A nanobody against a Bacillota DNA cytosine methyltransferase

The starting design was a 124-residue nanobody that sat with its CDR3 along a strand of its target, a DNA cytosine methyltransferase from Bacillota, or possibly one domain of it. All structures and binding effects described here were computed, and none was measured.

Target sequence: MEQIRITKEMRYADGKDGKANDLIRPRFFVWENVPGAFSSQNGEDFKAVLEESIRIADHTVSVPRPAGGVWKSAGCILGREFSLAWRVLDAQYWGVAQRRKRIFLVADFGGHTAPKILFEQDRLLGNT

Starting nanobody: QVQLVESGGGLVQPGGSLRLSCAASGFTLSEYAMGWFRQDPGKEREFVAALDSGDSYAAYADSVKGRFTISRDNAKNTLYLQMNNPKPEDTAVYYCARLESFGGGILIFAYDYWGQGTQVTVSS

A model of the two together, with the target as the first chain:
Amino acid sequence: MEQIRITKEMRYADGKDGKANDLIRPRFFVWENVPGAFSSQNGEDFKAVLEESIRIADHTVSVPRPAGGVWKSAGCILGREFSLAWRVLDAQYWGVAQRRKRIFLVADFGGHTAPKILFEQDRLLGNT
Amino acid sequence: QVQLVESGGGLVQPGGSLRLSCAASGFTLSEYAMGWFRQDPGKEREFVAALDSGDSYAAYADSVKGRFTISRDNAKNTLYLQMNNPKPEDTAVYYCARLESFGGGILIFAYDYWGQGTQVTVSS
Repeated sequence: MEQIRITKEMRYADGKDGKANDLIRPRFFVWENVPGAFSSQNGEDFKAVLEESIRIADHTVSVPRPAGGVWKSAGCILGREFSLAWRVLDAQYWGVAQRRKRIFLVADFGGHTAPKILFEQDRLLGNT
Repeated sequence: QVQLVESGGGLVQPGGSLRLSCAASGFTLSEYAMGWFRQDPGKEREFVAALDSGDSYAAYADSVKGRFTISRDNAKNTLYLQMNNPKPEDTAVYYCARLESFGGGILIFAYDYWGQGTQVTVSS
């Protein structure tokens, strides 16, 4: 939450001079957590992360729970001027013998590149 | 039961055109966001295009922007993907999926497709 607040304040300050939305900085936000975040507080904690992240770009947004009530290990949100994507990745790629799955979430407040960053780039996964 | 049946795939030459169809049954297509996805052998499934429930907003993967168009015919309960100027890298099995539309966007999940797919092959 502190990282989200700082990002919101930086974008507010940078946007005061009337820049186009895709030029306001920072444009991207990256969030990482353990997969237990999907089920924490019966799924309300992850819902809050999505809502607080998107509300940087559109403060009126309320994200619905998915059909069936369970967050999936991958997904994305496409808005008119923003995108957000999340995916579980295996941290074994980092060369440590310890195997850990992590949620990675990217928000793009000025475009629709978030799903490309997480799903269309094999090099992000290290080809494992 | 909710069913989605993709059709219209086949062999196409680069620079040609092809239109894919997705016939929906068991639900009213106009009440949902809809999307197209594709998968190459040995790769993960990737997003191609999505259309919100009101047809007021369409999103496209950068790799297909300006070449592909998503649309639907609500009277036929059918979703379309018009593929213009296809390239060899567009070769894949194409799937349609039912998505969630909400006031701030379209919610997409990786396993939210309902058909068996239709093969598109772009000759090299």

With each chain numbered sequentially, binder Ile106 and Ile108 made backbone hydrogen bonds to target Leu78 and Cys76. Around this pairing, binder Phe102 lay against target Val61, Val63, Pro64 and Ile77, binder Leu107 also met Ile77, and binder Phe109 reached target Pro66, Trp71, Lys72 and Trp86. The nanobody's Phe47, Tyr57, Ala59 and Ile108 gathered around target Leu78. In the framework, Glu44 formed a salt bridge with target Arg87, while Glu46 sat near the like charge of target Glu120. Each step mutated the working design, meaning the best one so far.

Applied to the starting design, Phe102Ile in CDR3 was predicted to disfavor binding. The phenyl ring had spanned the target's loop around Val63 and its strand at Ile77, and the variant could not be placed with confidence. Isoleucine is hydrophobic too, but probably lacked the reach and flat face to cover that patch. Phe102 stayed.

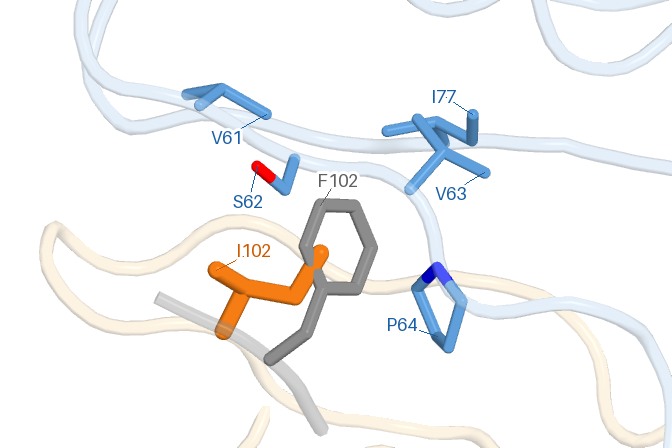
Phe102Ile, with the old side chain in gray, the new one in orange, and target Val61, Ser62, Val63, Pro64 and Ile77 in blue. Only one of the repeated predictions is pictured each time, with dashes for its possible hydrogen bonds; only those that persist from model to model count as bonds in the text.

It seemed that Ser56Lys in CDR2, together with Tyr111Asp in CDR3, left predicted affinity higher. Ser56 had only grazed target Arg80, whereas Lys56 hydrogen-bonded to it through the backbone. Tyr111 had had no steady partner, whereas Asp111 formed a salt bridge with target Lys72. Nearby, binder Tyr57 exchanged its hydrogen bonds to target Gly79 and His112 for one to the Leu78 backbone, and binder Ala59 settled against His112. The charge pair is an attractive explanation, but neither mutation was tried alone. Both were carried forward.

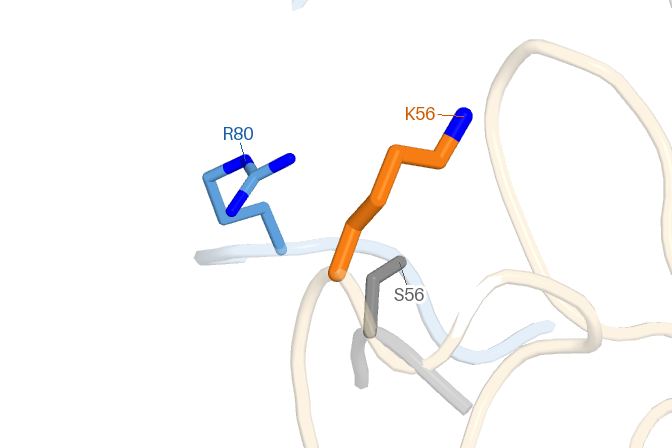
Ser56Lys beside target Arg80.

Modelled engagement of the target by the Leu107Val and Phe109His variant waned sharply. These CDR3 side chains had rested on target Ile77 and on target Pro66, Lys72 and Trp86, respectively, and no reliable pose remained. Shortening one and making the other more polar plausibly removed too much hydrophobic cover, although their shares could not be separated. Neither was kept.

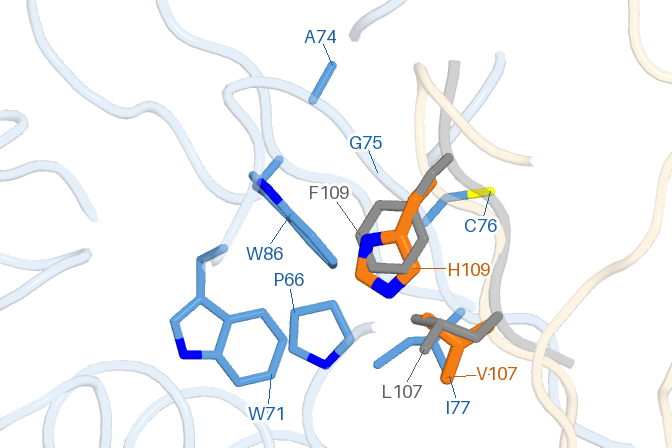
Leu107Val and Phe109His among target residues including Pro66, Trp71, Ile77 and Trp86.

Carrying Ile108Asp, the nanobody was predicted to be a far weaker binder than the working design. Ile108 had paired its backbone with target Cys76 while its side chain covered Cys76 and Leu78. The aspartate variant had no convincing placement, probably because a carboxylate is costly to bury against such a nonpolar surface. The isoleucine was retained.

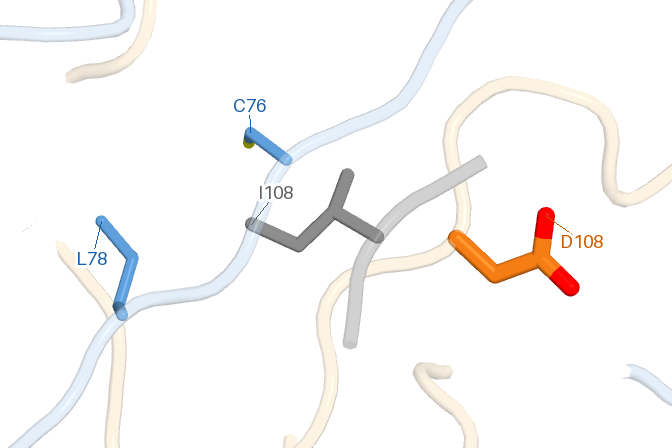
Ile108Asp laid onto the earlier design's pose, with target Cys76 and Leu78.

With Ala58Leu installed in CDR2, the nanobody was expected to prove an inferior binder. Alanine and leucine alike only brushed target His112, so the added bulk bought no packing, and neighboring binder Tyr57 lost its hydrogen bond to the target Leu78 backbone. The leucine may have nudged CDR2 out of position, and it was dropped.

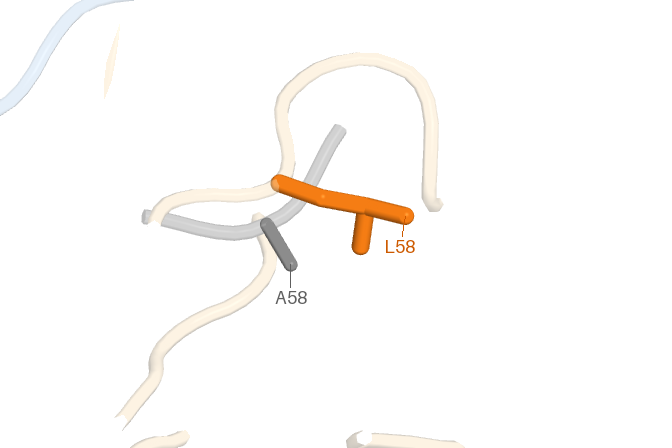
Ala58Leu, with no target residue close enough to be drawn.

The next step assessed Leu107Asn, whose computed binding was weaker than that of the working design. Leucine had packed against target Ile77, but the polar asparagine scarcely reached it or Cys76. The pose shifted, giving binder Asp62 a salt bridge with target Lys116 while the CDR2 contacts from Tyr57 to target Leu78 and from Ala59 to target His112 disappeared. The new charge pair apparently did not repay these losses, and Leu107 stayed.

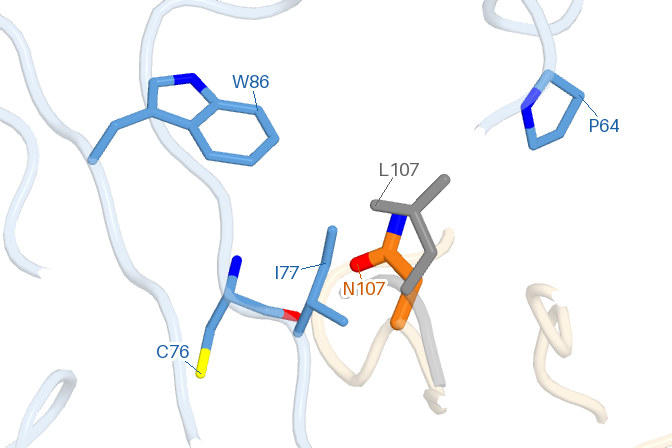
Leu107Asn with target Pro64, Cys76, Ile77 and Trp86.

Applied to the working design, Ala59Thr strongly disfavored binding in the prediction. The alanine methyl had fitted against target Leu78 and His112, and with threonine the docking became uncertain. A branched, partly polar side chain may have been a poor fit for that small space. The mutation was discarded.

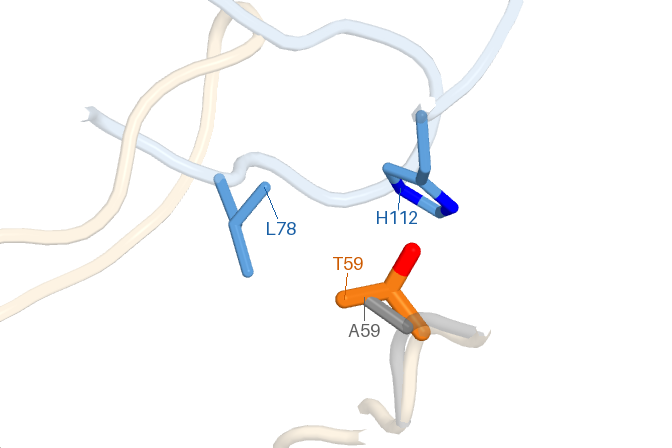
Ala59Thr superimposed on the earlier design's pose, with target Leu78 and His112.

Asp111Glu appeared to leave predicted affinity much lower. Glutamate kept the charge, yet merely leaned on target Lys72 where aspartate had made a salt bridge. Binder Ala110 gained a backbone hydrogen bond to target Ala74, but CDR2 lost its hydrogen bonds to target Arg80 and Leu78 and its packing on His112. The extra methylene seems to have spoiled the geometry of the charge pair, with effects across the interface. Asp111 remained.

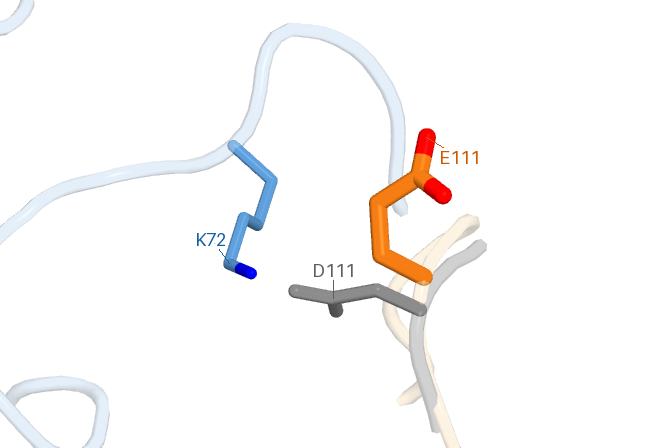
Asp111Glu beside target Lys72.

Predicted engagement by the Ala59Gln variant fell steeply. The alanine's contacts with target Leu78 and His112 gave way to a complex with no dependable arrangement. Glutamine is long and polar, and presumably could not be accommodated where a methyl had sufficed. It was not adopted.

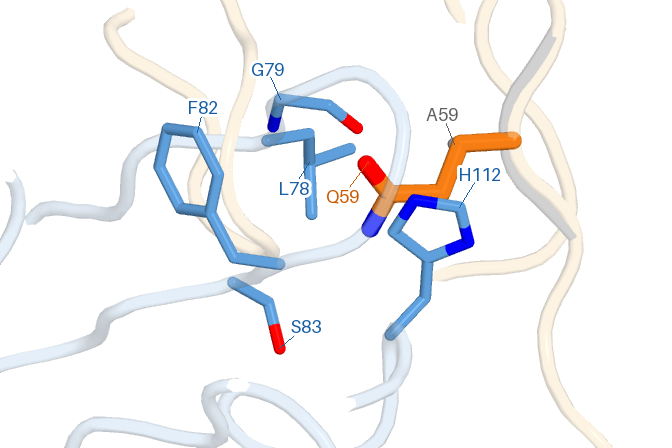
Ala59Gln laid onto the earlier design's pose, with target Leu78, Gly79, Phe82, Ser83 and His112.

Carrying Ala59Ser, the nanobody was modelled as a much weaker binder than the working design. Serine adds only a hydroxyl, yet this variant too could not be positioned reliably. Taken with threonine and glutamine, this suggested that the space by target Leu78 and His112 suited something both small and nonpolar, although all three replacements added size and polarity together. Ala59 was kept.

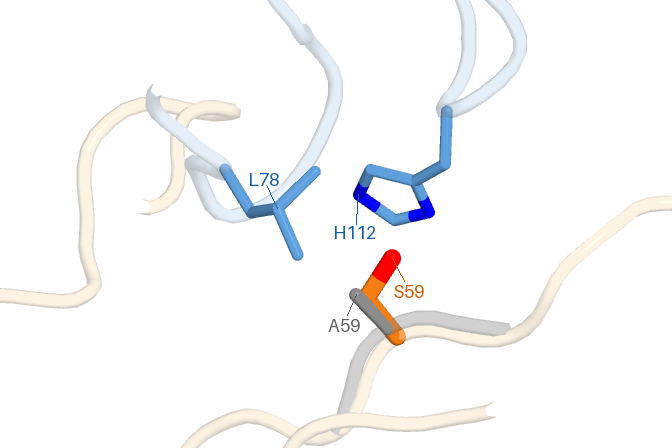
Ala59Ser overlaid on the earlier design's pose, with target Leu78 and His112.

With Gly104Asp in CDR3, the nanobody was expected to be a far inferior binder. Glycine had made only glancing contact with target Val61, Gly79 and Phe82, so lost contacts do not explain why the variant had no trustworthy pose. The loop may have needed glycine's backbone freedom, or the charge may have been unwelcome beside nonpolar residues. The glycine stayed.

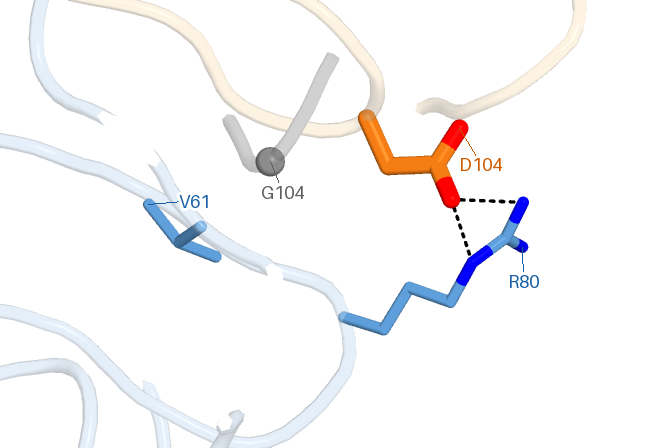
Gly104Asp near target Val61 and Arg80.

Next came Ala110Pro in CDR3, whose predicted binding was stronger than that of the working design. Alanine had made no consistent contact, whereas proline rested on target Ala74, and the other contacts held. Proline also restricts its own backbone, so it may have steadied the loop as well as adding nonpolar surface. It joined the working design.

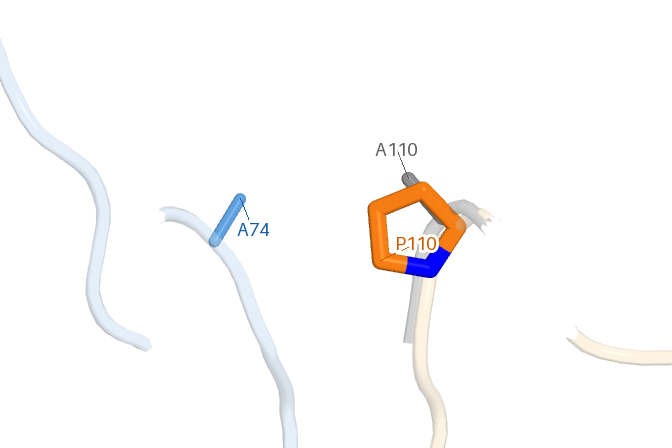
Ala110Pro beside target Ala74.

Applied to that design, Gly105Leu in CDR3 was computed to favor binding. Glycine had just skimmed target Leu78 and Gly79, while leucine reached a hydrophobic patch formed by target Val61, Ile77 and Phe82. Packing rearranged around it: binder Ile106 took over from Ala59 on target Leu78, binder Leu107 gained target Pro64, and binder Phe102 and Phe109 released target Ile77 and Pro66, respectively. Covering the patch probably drove the gain, and Leu105 was carried forward.

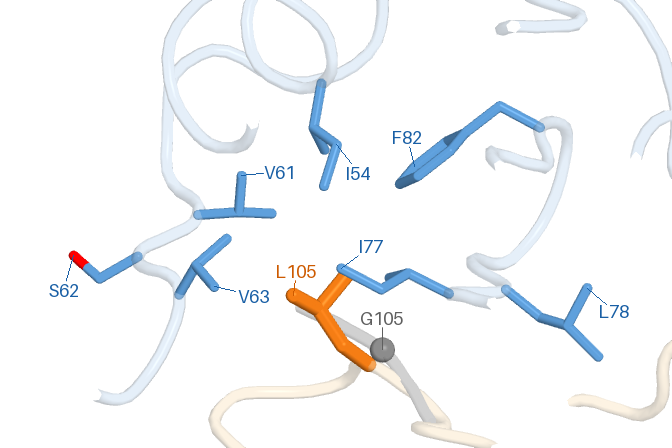
Gly105Leu among target residues including Val61, Ile77, Leu78 and Phe82.

Modelled engagement by the Phe109Ala and Asp112Asn variant persisted essentially unchanged. Alanine gave up the ring's contacts with target Lys72, Gly75 and Trp86, and binder position 112 had no steady partner in either form. Meanwhile binder Phe102 gained target Ile54, Val61 and Ile77, which may have compensated, although binder Leu105 and Ile106 lost some packing. The ring at 109 thus looked dispensable in this setting, but the pair was not adopted.

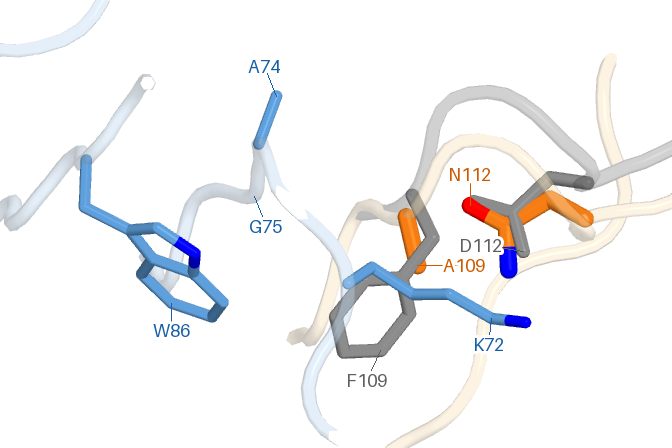
Phe109Ala and Asp112Asn with target Lys72, Ala74, Gly75 and Trp86.

It seemed that Asp52Ser in CDR2 left predicted affinity about where it was. Neither side chain engaged the target steadily, and the only contact lost was between binder Phe109 and target Gly75. The charge here apparently mattered little, and the working design kept its aspartate.

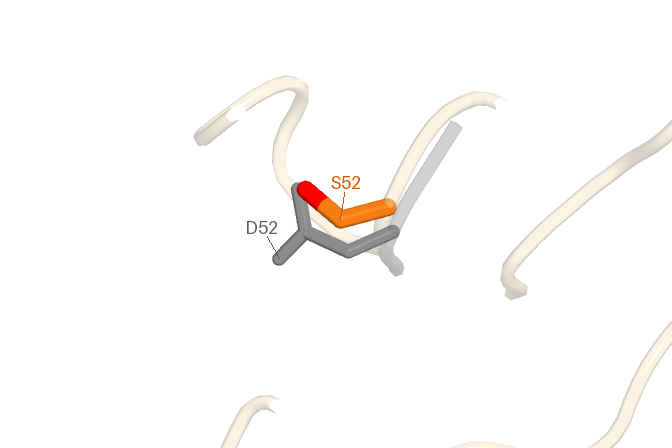
Asp52Ser, with no target residue near enough to show.

Carrying Ser53Val, also in CDR2, the nanobody was predicted to bind much like the working design. Neither serine nor valine made lasting contact, so the added hydrophobic surface presumably had nothing to cover. Binder Ile106 lost its packing on target Leu78 at no evident cost. Ser53 was retained.

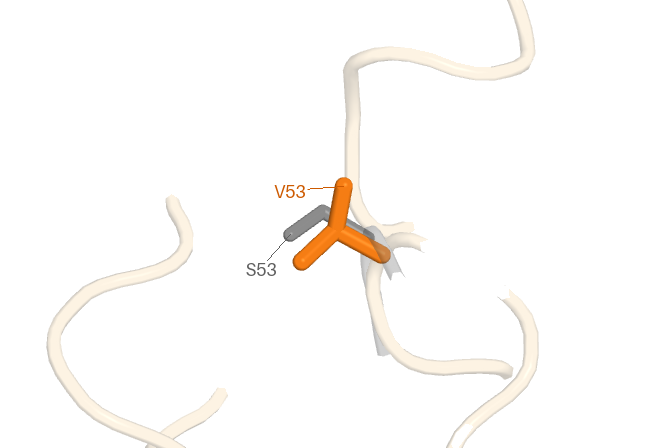
Ser53Val, with no target residue within drawing distance.

With Tyr57Gln and Leu105Tyr installed, the nanobody was expected to prove a much poorer binder. Tyr105 kept the leucine's partners, added target Ile54 and Gly79, and hydrogen-bonded to target Asp58. Gln57, however, gave up the tyrosine's hold on target Leu78 and Gly79 and bonded to the Arg80 backbone instead, while binder Lys56 lost its own bond to Arg80. A loosened CDR2 or crowding at 105 could each have been responsible, and the added contacts were evidently no guarantee of improvement. Both mutations were dropped.

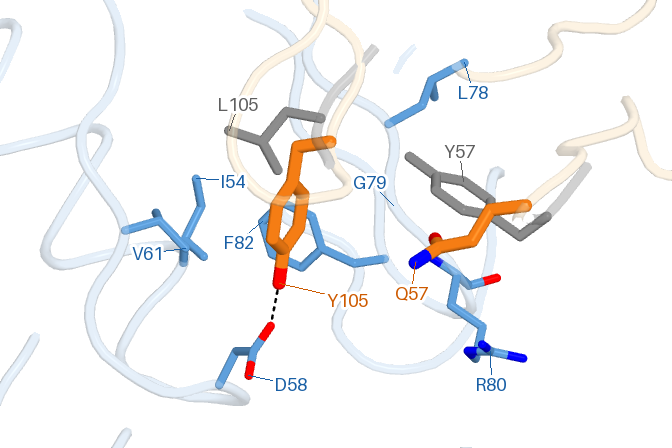
Tyr57Gln and Leu105Tyr with target Ile54, Asp58, Val61, Leu78, Gly79, Arg80 and Phe82.

The best design of the run therefore carried Ser56Lys, Gly105Leu, Ala110Pro and Tyr111Asp. It was predicted to bind far better than the start, with a confidently modelled interface.

Final nanobody: QVQLVESGGGLVQPGGSLRLSCAASGFTLSEYAMGWFRQDPGKEREFVAALDSGDKYAAYADSVKGRFTISRDNAKNTLYLQMNNPKPEDTAVYYCARLESFGGLILIFPDDYWGQGTQVTVSS

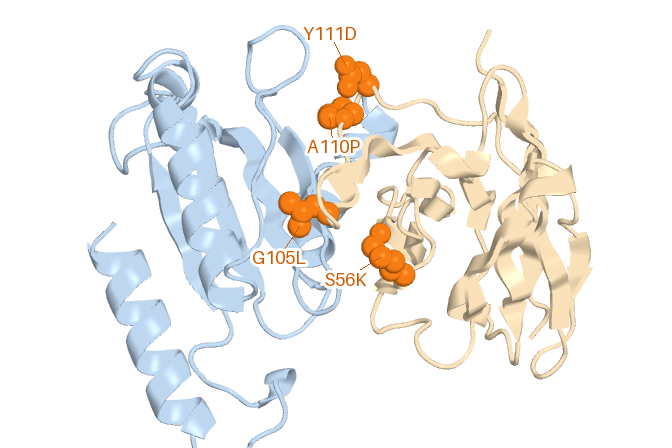
The whole final complex, with the target in pale blue, the binder in pale orange, and side chains that differ from the start as orange spheres.

For this target, the predictions favor a CDR3 that pairs its backbone with target Cys76 and Leu78 through binder Ile108 and Ile106, and covers the surrounding surface with hydrophobic side chains. On the binder, that means an aromatic ring at 102, leucines at 105 and 107 around target Ile77, a nonpolar residue at 108, and proline at 110 against target Ala74. At the edge they favor aspartate over glutamate at 111, opposite target Lys72. In CDR2 they favor alanine at 59, with Lys56 and Tyr57 placed to hydrogen-bond to target Arg80 and Leu78.

They argue against charge at binder positions 104 and 108, a polar residue at 107, added bulk at 58, and larger, polar side chains at 59. Positions 52 and 53 tolerated the changes tried, as did 109 and 112 when mutated together to alanine and asparagine, but none of these improved predicted binding.